Nanobody design against a Bacillus acyl carrier protein

The nanobody covered a mostly helical face of its target, an acyl carrier protein from Bacillus. Isoleucine, valine, leucine and phenylalanine side chains formed a hydrophobic patch there, bordered by polar residues on the helices and neighboring loops. All structures and binding effects described here were computed, and it would take experiments to confirm them.

Target sequence: MEDSLSKAVLDIISSFDGVNIGSEQVDFNKQLINYGVDSITFIKIIVKIENEFKIEIDDSVLNQNSLSTIQNIVKYLKNNVHEGRI

Starting nanobody: QVQLQESGGGVVGPGGSLRLACAFSGRTSGIIAVAWFRQTPGEERDFVAAIHLNDGSPSYGDFVEGRFTITRDNAKNTVNLQMNFLKPEDTADYYCAASHSYRSDDSFIYWGQGTQVTVSS

Here is the predicted structure of the unmutated complex.
Amino acid sequence: MEDSLSKAVLDIISSFDGVNIGSEQVDFNKQLINYGVDSITFIKIIVKIENEFKIEIDDSVLNQNSLSTIQNIVKYLKNNVHEGRI
Amino acid sequence: QVQLQESGGGVVGPGGSLRLACAFSGRTSGIIAVAWFRQTPGEERDFVAAIHLNDGSPSYGDFVEGRFTITRDNAKNTVNLQMNFLKPEDTADYYCAASHSYRSDDSFIYWGQGTQVTVSS
């Protein structure tokens, strides 16, 4: 079962055209490019996450290919979003 | 390793035009896409336009409604945003971002510092 943060991240990612996350069990360790997330869509996803969670992701994170899977994004958010249930 | 610098912002009257440029330097051979976003203070960052550098295919945010054109200038290592028919609502800081890859599954993002556009009412 996914927590509310994982659900929010999945909803954001799947909202973009061309992204093909299936209706079955989702593999959180699969590279986003393999779900149809192209380079422009990835930038849009990152910006939408920053908007929804009211955060600014540090350049050192963005410059290191460290947000390339759903799991990496969820883990980052767990460490960087203030207490308070989403 | 990749640096982006926006330019071309300024003050213009309603209905006017500005041309923004995003210049990239450093390891630019791996840049695969460039996008523009804008932000007003206290507001969310909005998608403006993007271009794939391989084939030049553009995309635009809904609010653009045909008023802006994104193009690549290979000779100058720049991506340009031509903005026409500007409205006071277009007043914002404009930022460019580059998606960069050394291998096909890499996804690096680099941001510029922003350039201010002010459309005086």
């Amino acid at each position: 079962m996914e927590d509310s943060l994982s659900k929010a991240v999945l909803d954001i990612i799947s909202s973009f055209d061309g992204v093909n996350i299936g209706s079955e069990q989702v593999d959180f360790n699969k590279q986003l490019i393999n779900y149809g997330v192209d380079s422009i869509t990835f930038i849009k996803i990152i910006v939408k996450i920053e908007n929804e969670f009211k955060i600014e992701i540090d350049d050192s994170v963005l410059n290191q290919n460290s947000l390339s899977t759903i799991q990496n994004i969820v883990k980052y958010l767990k460490n960087n979003v203030h207490e308070g249930r989403i | 390793q990749v640096q982006l610098q926006e330019s071309g912002g300024g003050v213009v009257g309603p209905g006017g035009s500005l041309r923004l440029a995003c210049a990239f330097s450093g390891r630019t051979s791996g840049i695969i896409a460039v996008a523009w976003f804008r932000q007003t203070p206290g507001e969310e960052r909005d998608f403006v336009a993007a271009i794939h550098l391989n084939d030049g295919s553009p995309s635009y945010g809904d609010f653009v409604e045909g008023r802006f054109t994104i193009t690549r200038d290979n000779a100058k290592n720049t991506v340009n945003l031509q903005m026409n028919f500007l409205k006071p609502e277009d007043t914002a800081d404009y930022y460019c971002a580059a998606s960069h890859s050394y291998r096909s599954d890499d996804s690096f993002i680099y941001w510029g510092q922003g350039t201010q556009v002010t459309v005086s009412s």

At the start, the binder's framework lay against target Ile43, Lys44, Val47 and Asn51. Of its three binding loops, CDR1 and CDR2 met target Ser39 and Ile40, while CDR3 reached across Phe42 to the stretch from Leu62 to Asn65. Each variant was made from, and compared with, the best design so far.

1. H52I+S107E+F108L changed binder His52, which touched target Ile40; Ser107, which met Phe42 and Asn65; and Phe108, which lay along Asn63, Gln64 and Asn65. The set was predicted to be harmless but no help, and was not kept. Glu107 hydrogen-bonded to target Ser39, whereas Leu108 retained only Asn63, so gains and losses may have cancelled.

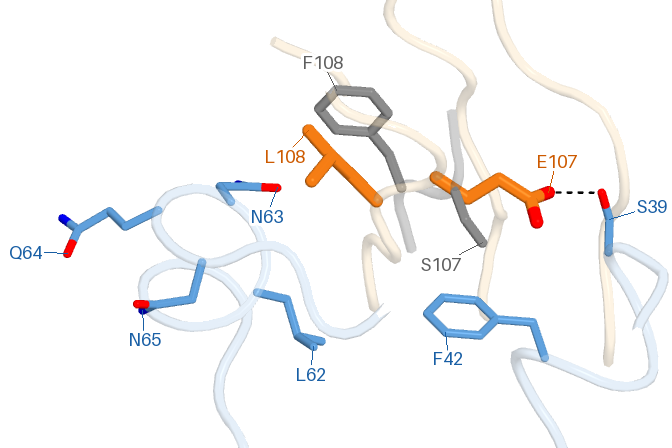
F108L and S107E, with old side chains in gray, new ones in orange, and target residues including Ser39, Phe42 and Asn63 in blue. In every panel, a dashed line is a polar contact in that particular model; some don't hold up in repeat predictions, and the text doesn't count them.

2. H52N+S107F again replaced the binder's histidine on target Ile40 and its serine on Phe42. Predicted affinity rose, and this became the best design so far. Asn52 only grazed Ile40, but Phe107 spread over target Ile33, Val37, Asp38, Ser39 and Phe42, keeping the backbone hydrogen bond to Asn65. The ring probably buried surface that serine had left open, although the two changes were not tested apart.

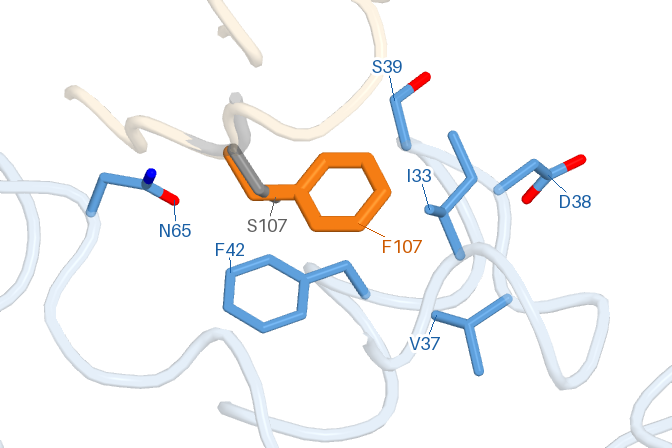
S107F among target Ile33, Val37, Asp38, Ser39, Phe42 and Asn65.

3. I51F+S99F+Y110F put phenylalanines in place of binder Ile51, at the edge of target Ile40; Ser99, against Ser39 and Ile43; and Tyr110, against Asn63. The variant scored far below the best design so far. It could not be placed reliably on the target, so no contacts explain the result. Crowding by a large ring at position 99 is one possibility.

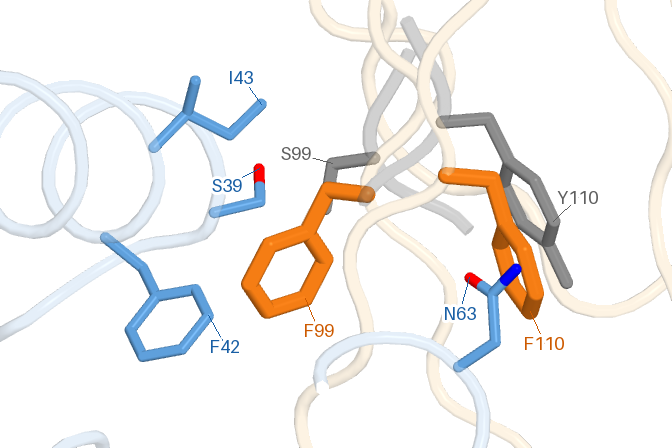
S99F and Y110F with target Ser39, Phe42, Ile43 and Asn63.

4. A33Y+A35I+F107V enlarged binder Ala33, on target Ile40, and Ala35, just within reach of Ile43, while shrinking the ring beside Phe42. By the model, this variant was much less likely to bind. No dependable arrangement emerged. Added bulk in CDR1, loss of the ring, or both could have been responsible.

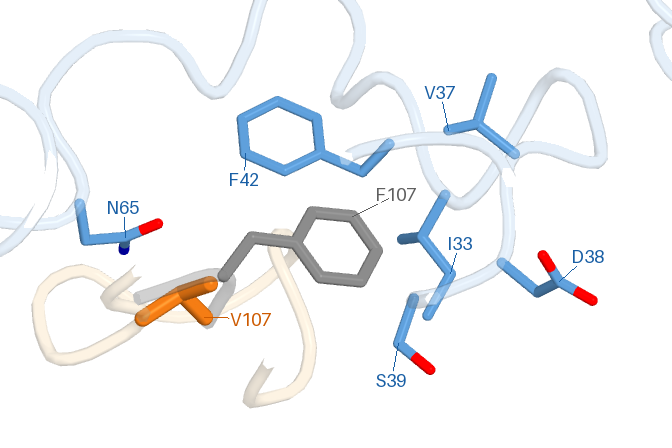
F107V laid onto the earlier design's pose, near target Ile33, Val37 and Phe42.

5. L53W+F108G altered binder Leu53, which had no lasting target contact, and removed the Phe108 side chain from target Asn63, Gln64 and Asn65. Predicted affinity stayed about level, and neither change was adopted. Trp53 found no regular partner and Gly108 only brushed the target, suggesting that the ring had contributed little on this polar stretch.

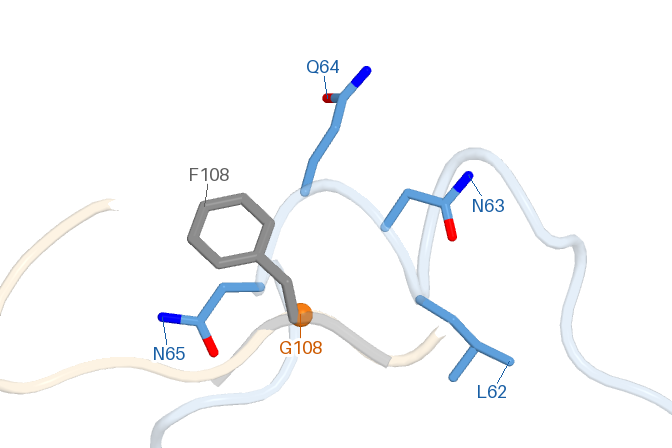
F108G beside target Leu62, Asn63, Gln64 and Asn65.

6. D106T+F107I+I109V changed binder Asp106, hydrogen-bonded to target Asn65; Phe107, beside Phe42; and Ile109, seated among Phe42, Ile43, Ile46 and Leu62. Together they were predicted to be very harmful. The model gave no trustworthy placement. Removing a charge and trimming two hydrophobic side chains plausibly loosened the grip of CDR3, but the effects could not be separated.

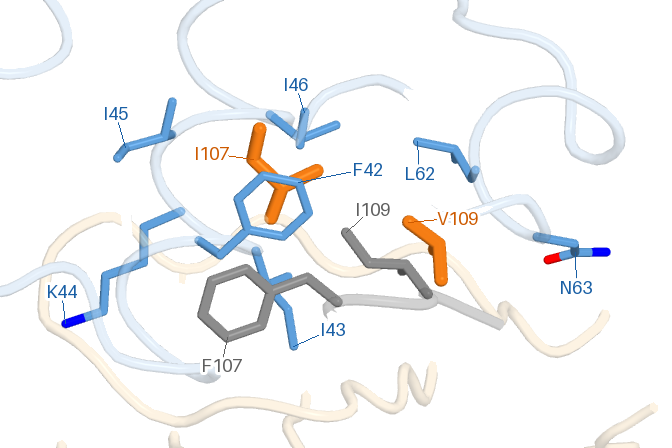
F107I and I109V overlaid on the earlier design's pose, with target Phe42, Ile43, Ile46 and Leu62.

7. A98V+S99L+I109E replaced binder Ala98, which skimmed target Ile43; Ser99, on Ser39 and Ile43; and Ile109, in the hydrophobic patch. Predicted affinity fell sharply. The geometry was too uncertain for contacts to be read. A likely cost was glutamate at position 109, since burying a charge among nonpolar groups strips away its water without supplying a partner.

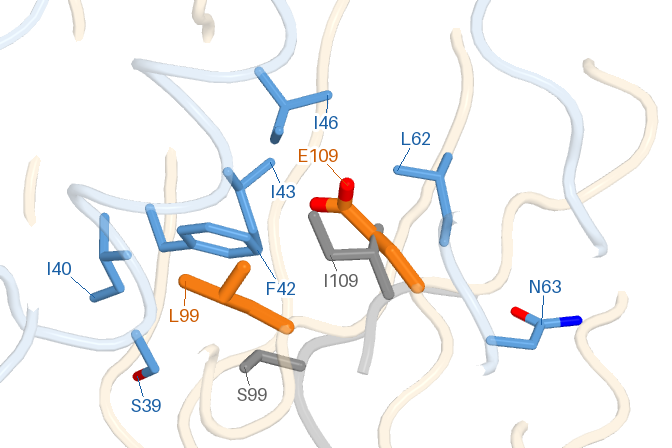
I109E and S99L laid onto the earlier design's pose, with target Ser39, Phe42, Ile43, Ile46 and Leu62.

8. S99T+F107L+I109H changed three binder residues that together covered target Ser39, Phe42 and Ile43, with Ile109 also bonded backbone to backbone with Leu62. This was predicted to destabilize the complex greatly. The binder shifted: His109 retained only Ile46 of the hydrophobic patch and bonded to target Asp59, while Leu107 reached Ser66, Leu67 and Ser68. Polar histidine may have been a poor fit for the isoleucine's seat.

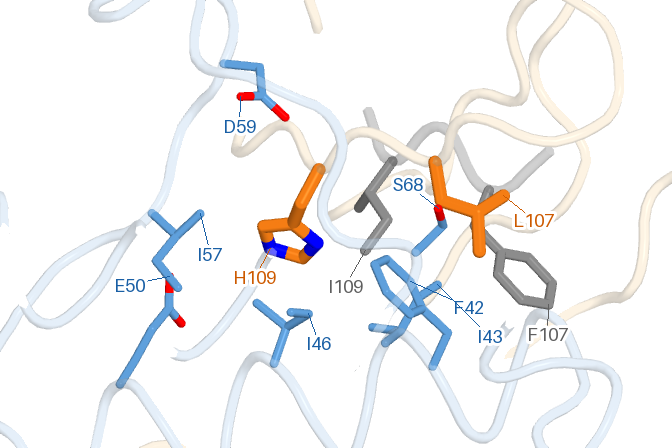
F107L and I109H with target Phe42, Ile46, Asp59 and Ser68.

9. S104P+F107P introduced prolines at binder Ser104, which hardly reached target Ile33, and at Phe107, which spanned Ile33 and Phe42. The variant scored far below the best design so far. Pro107 rested only on target Asn63, and the hydrogen bonds from binder Asp106 to Asn65 and Ile109 to Leu62 disappeared. Proline restricts the backbone, so a distorted loop probably compounded the loss of the ring.

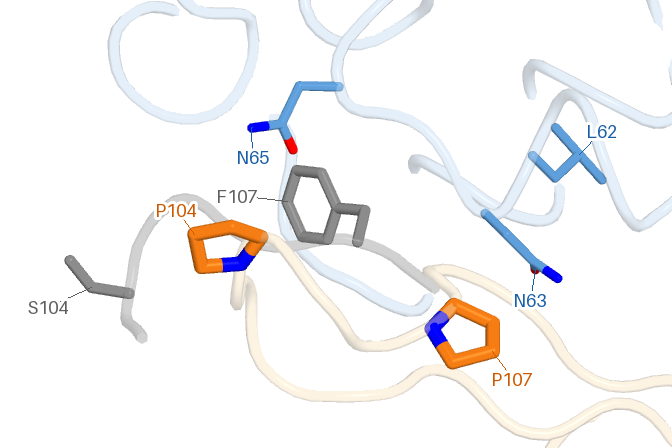
F107P and S104P near target Leu62, Asn63 and Asn65, with the old binder laid onto the new pose.

10. S99N+I109L exchanged binder Ser99, on target Ser39 and Ile43, and Ile109, in the hydrophobic patch. The pair was predicted to be harmless, and the best design so far stood. Both new residues reproduced the old contacts, including the backbone bond to target Leu62. Leucine matches isoleucine in size and nonpolar character, which likely explains the tolerance.

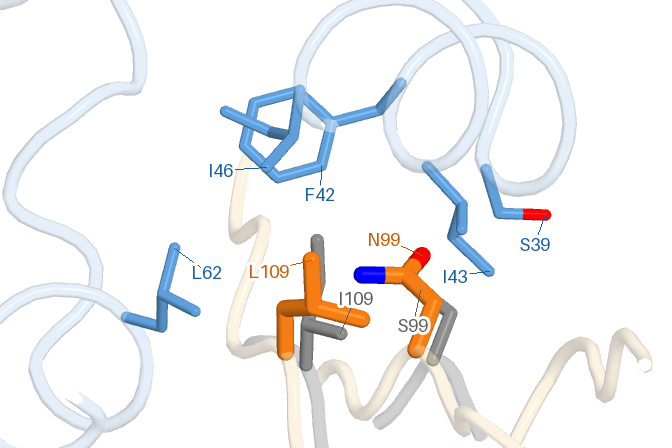
I109L and S99N against target Ser39, Phe42, Ile43, Ile46 and Leu62.

11. L53W+S99V+Y102E changed binder Ser99, on target Ser39 and Ile43, along with Leu53 and Tyr102, neither of which touched the target consistently. The combination was predicted to be helpful, and all three changes were carried forward. Val99 kept the serine's partners, while Trp53 and Glu102 made no stable contact. Binder Asp105 gained target Gln31, Asp106 switched from Asn65 to Ser66, and Phe107 gained a backbone bond to Ser68 but lost Ile33 and Val37. Valine may have suited nonpolar Ile43 better, though the loop's adjustment could also have mattered.

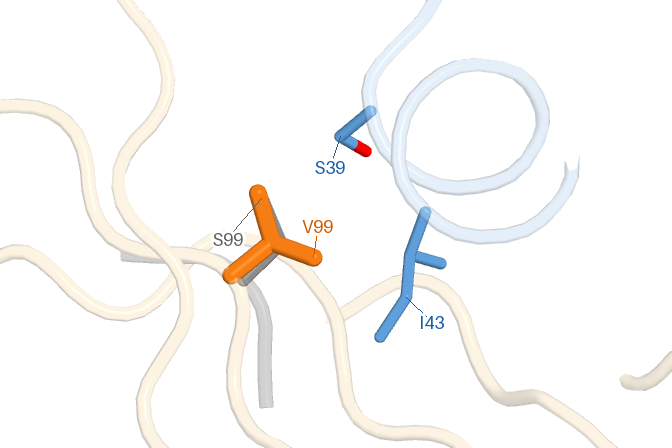
S99V against target Ser39 and Ile43.

12. N52Q+A97S+D105E slightly enlarged binder Asn52 and Ala97, in marginal contact with target Ile40 and Ile43 respectively, and Asp105, on Gln31. Predicted affinity was essentially unchanged, and the variant was set aside. Gln52 now rested on Ile40 and the other two kept their neighbors, so the added contact brought no evident net benefit.

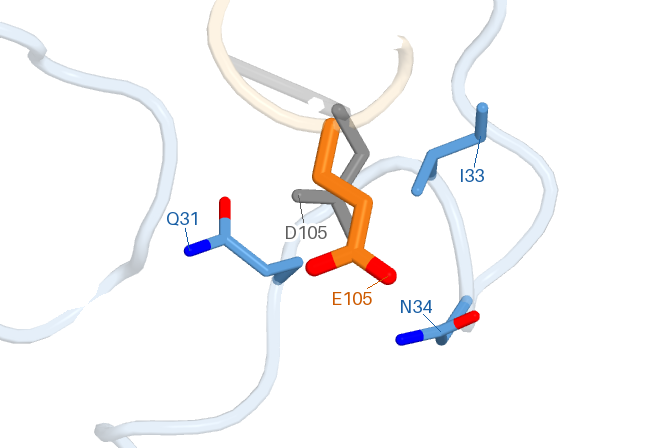
D105E near target Gln31, Ile33 and Asn34.

13. F108G, this time alone, removed the binder's ring from target Asn63, Gln64 and Asn65. It was predicted to stabilize the complex and was kept. Gly108 made little contact itself, but binder Asp106 returned from target Ser66 to Asn65, and the backbone of binder His100 also bonded to Asn65. Glycine may have given the loop room or flexibility to settle there. Variant 5 had shown no gain with this glycine but lacked Val99 and Glu102, so the benefit apparently depended on the surrounding sequence.

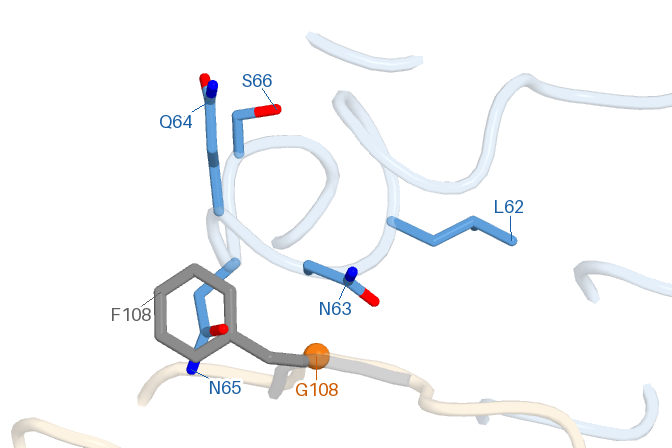
F108G with target Leu62, Asn63, Gln64, Asn65 and Ser66.

14. V99E+E102Y+F107L replaced binder Val99, on target Ser39 and Ile43; Glu102, at the fringe of Asn65; and Phe107, which by now covered Ile33 and Val37 again. Predicted affinity fell steeply. Leu107 lay against Phe42 alone, Glu99 sat against Ser39, Phe42 and Ile43, and the bond from binder His100 to Asn65 vanished. Reduced coverage and a charge beside hydrophobic residues probably outweighed a new hydrogen bond from Tyr102 to the target's Asn63 backbone.

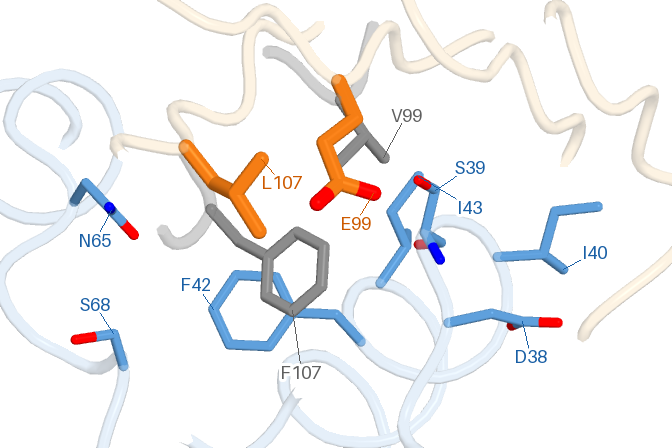
F107L and V99E with target Ser39, Phe42, Ile43 and Asn65.

15. V99S+G108E restored serine at binder Val99, on target Ser39 and Ile43, and added a side chain to Gly108, which lightly met Leu62 and Asn65. The model made this variant far less likely to bind. Ser99 retained only Ile43, Glu108 leaned on Asn63, and binder His100 and Asp105 lost their holds on Asn65 and Gln31. Either change could have unsettled the loop.

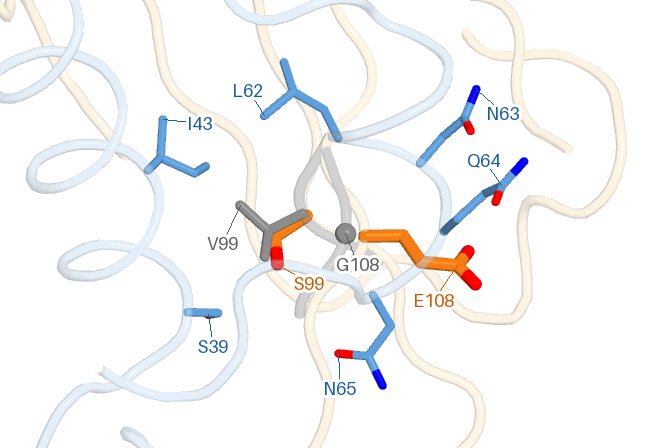
G108E and V99S with target Ser39, Ile43, Asn63 and Asn65.

16. D106N removed the charge from binder Asp106, which hydrogen-bonded to target Asn65. The change was predicted to be harmful. Asn106 still touched Asn65 but no longer bonded to it, and binder Phe107 lost target Val37. Because the two side chains are nearly equal in size, the carboxylate's strength as a hydrogen-bond acceptor was probably what mattered.

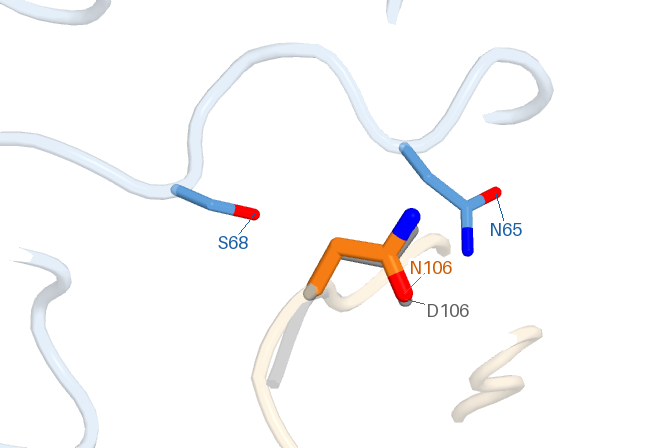
D106N beside target Asn65 and Ser68.

17. I51V+S101Q changed binder Ile51 and Ser101, which made only glancing contact with target Ile40 and Asn65 respectively. The variant scored below the best design so far. Both new residues remained peripheral, and although binder Phe107 lost target Val37, the contacts offered no clear explanation.

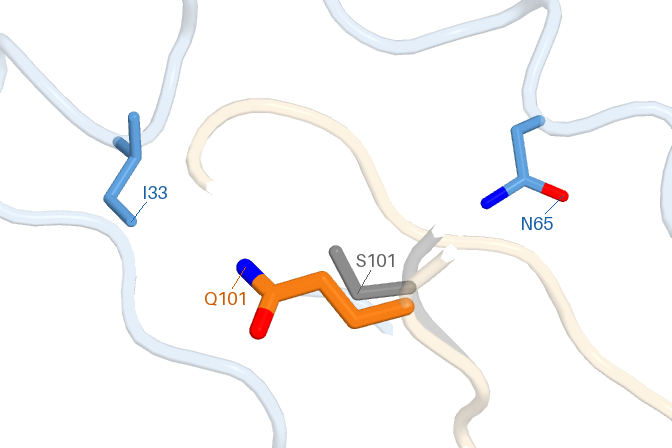
S101Q near target Ile33 and Asn65.

18. F107M substituted a flexible hydrophobic chain for the binder's ring on target Ile33, Val37, Asp38, Ser39 and Phe42. It was predicted to destabilize the complex. Met107 kept Ser39, Phe42 and the backbone bond to Ser68 but lost the other three partners, and the salt bridge from binder Arg45 to target Glu50 also went. This single change suggested that the site favored the ring's broad shape as well as its hydrophobicity.

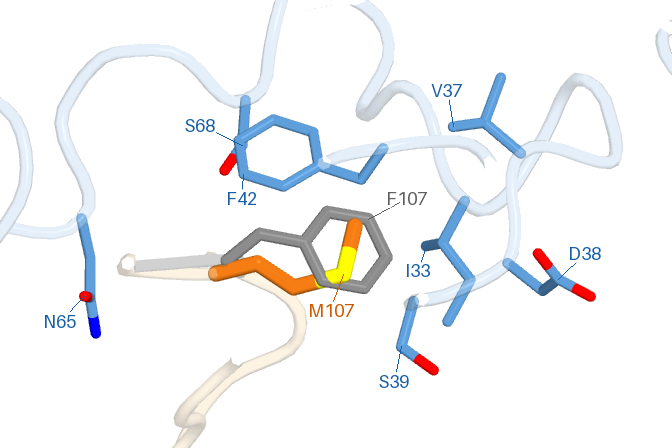
F107M among target Ile33, Val37, Asp38, Ser39 and Phe42.

19. I32L+E102D+F107S altered binder Ile32, on target Ser39, and Glu102, close to Asn65, and returned Phe107, with its five packing partners, to serine. The set was predicted to be very harmful. Ser107 made only a backbone bond to Asn65, Leu32 scarcely reached Ser39, and Asp102 had no regular contact. Binder His100 and Asp106 also lost their bonds to Asn65. The missing ring was a likely contributor, though it was not isolated here.

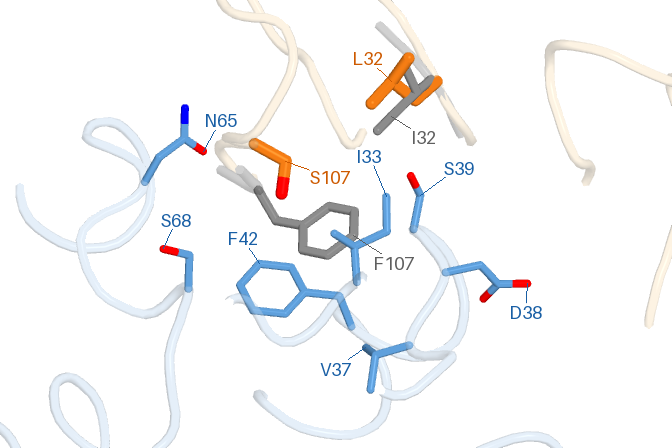
F107S and I32L with target Ile33, Val37, Ser39, Phe42 and Asn65.

The best design overall was variant 13, carrying H52N+L53W+S99V+Y102E+S107F+F108G. Its predicted affinity was far above that of the starting nanobody, and its interface was modelled with confidence.

Final nanobody: QVQLQESGGGVVGPGGSLRLACAFSGRTSGIIAVAWFRQTPGEERDFVAAINWNDGSPSYGDFVEGRFTITRDNAKNTVNLQMNFLKPEDTADYYCAAVHSERSDDFGIYWGQGTQVTVSS

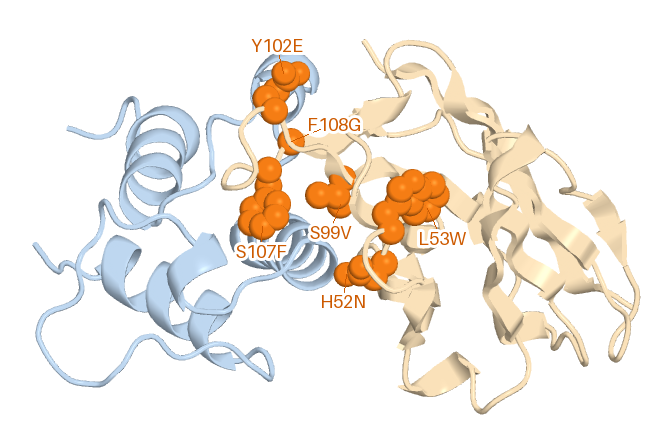
The final complex, with the target in pale blue, the binder in pale orange and side chains that differ from the start as orange spheres.

The predictions favor a binder whose CDR3 covers the hydrophobic patch with well-fitted side chains. That means phenylalanine at binder position 107, spanning target Ile33, Val37 and Phe42, and isoleucine or leucine at 109, among Phe42, Ile43, Ile46 and Leu62. A compact residue such as valine suits position 99, against Ser39 and Ile43. At the polar rim, they favor aspartate at binder position 106 to bond with target Asn65 and, in the final loop sequence, glycine at 108. Binder framework residues Phe37, Glu44, Arg45, Phe47 and Trp111 complete the interface along the target helix from Ile43 to Asn51, though they were never varied.

The predictions argue most directly against giving up the ring at binder position 107 or the charge at 106. Charged or bulky residues at 99, polar residues at 109 and prolines at 104 and 107 also look unfavorable, with the caution that each was tried only alongside other changes.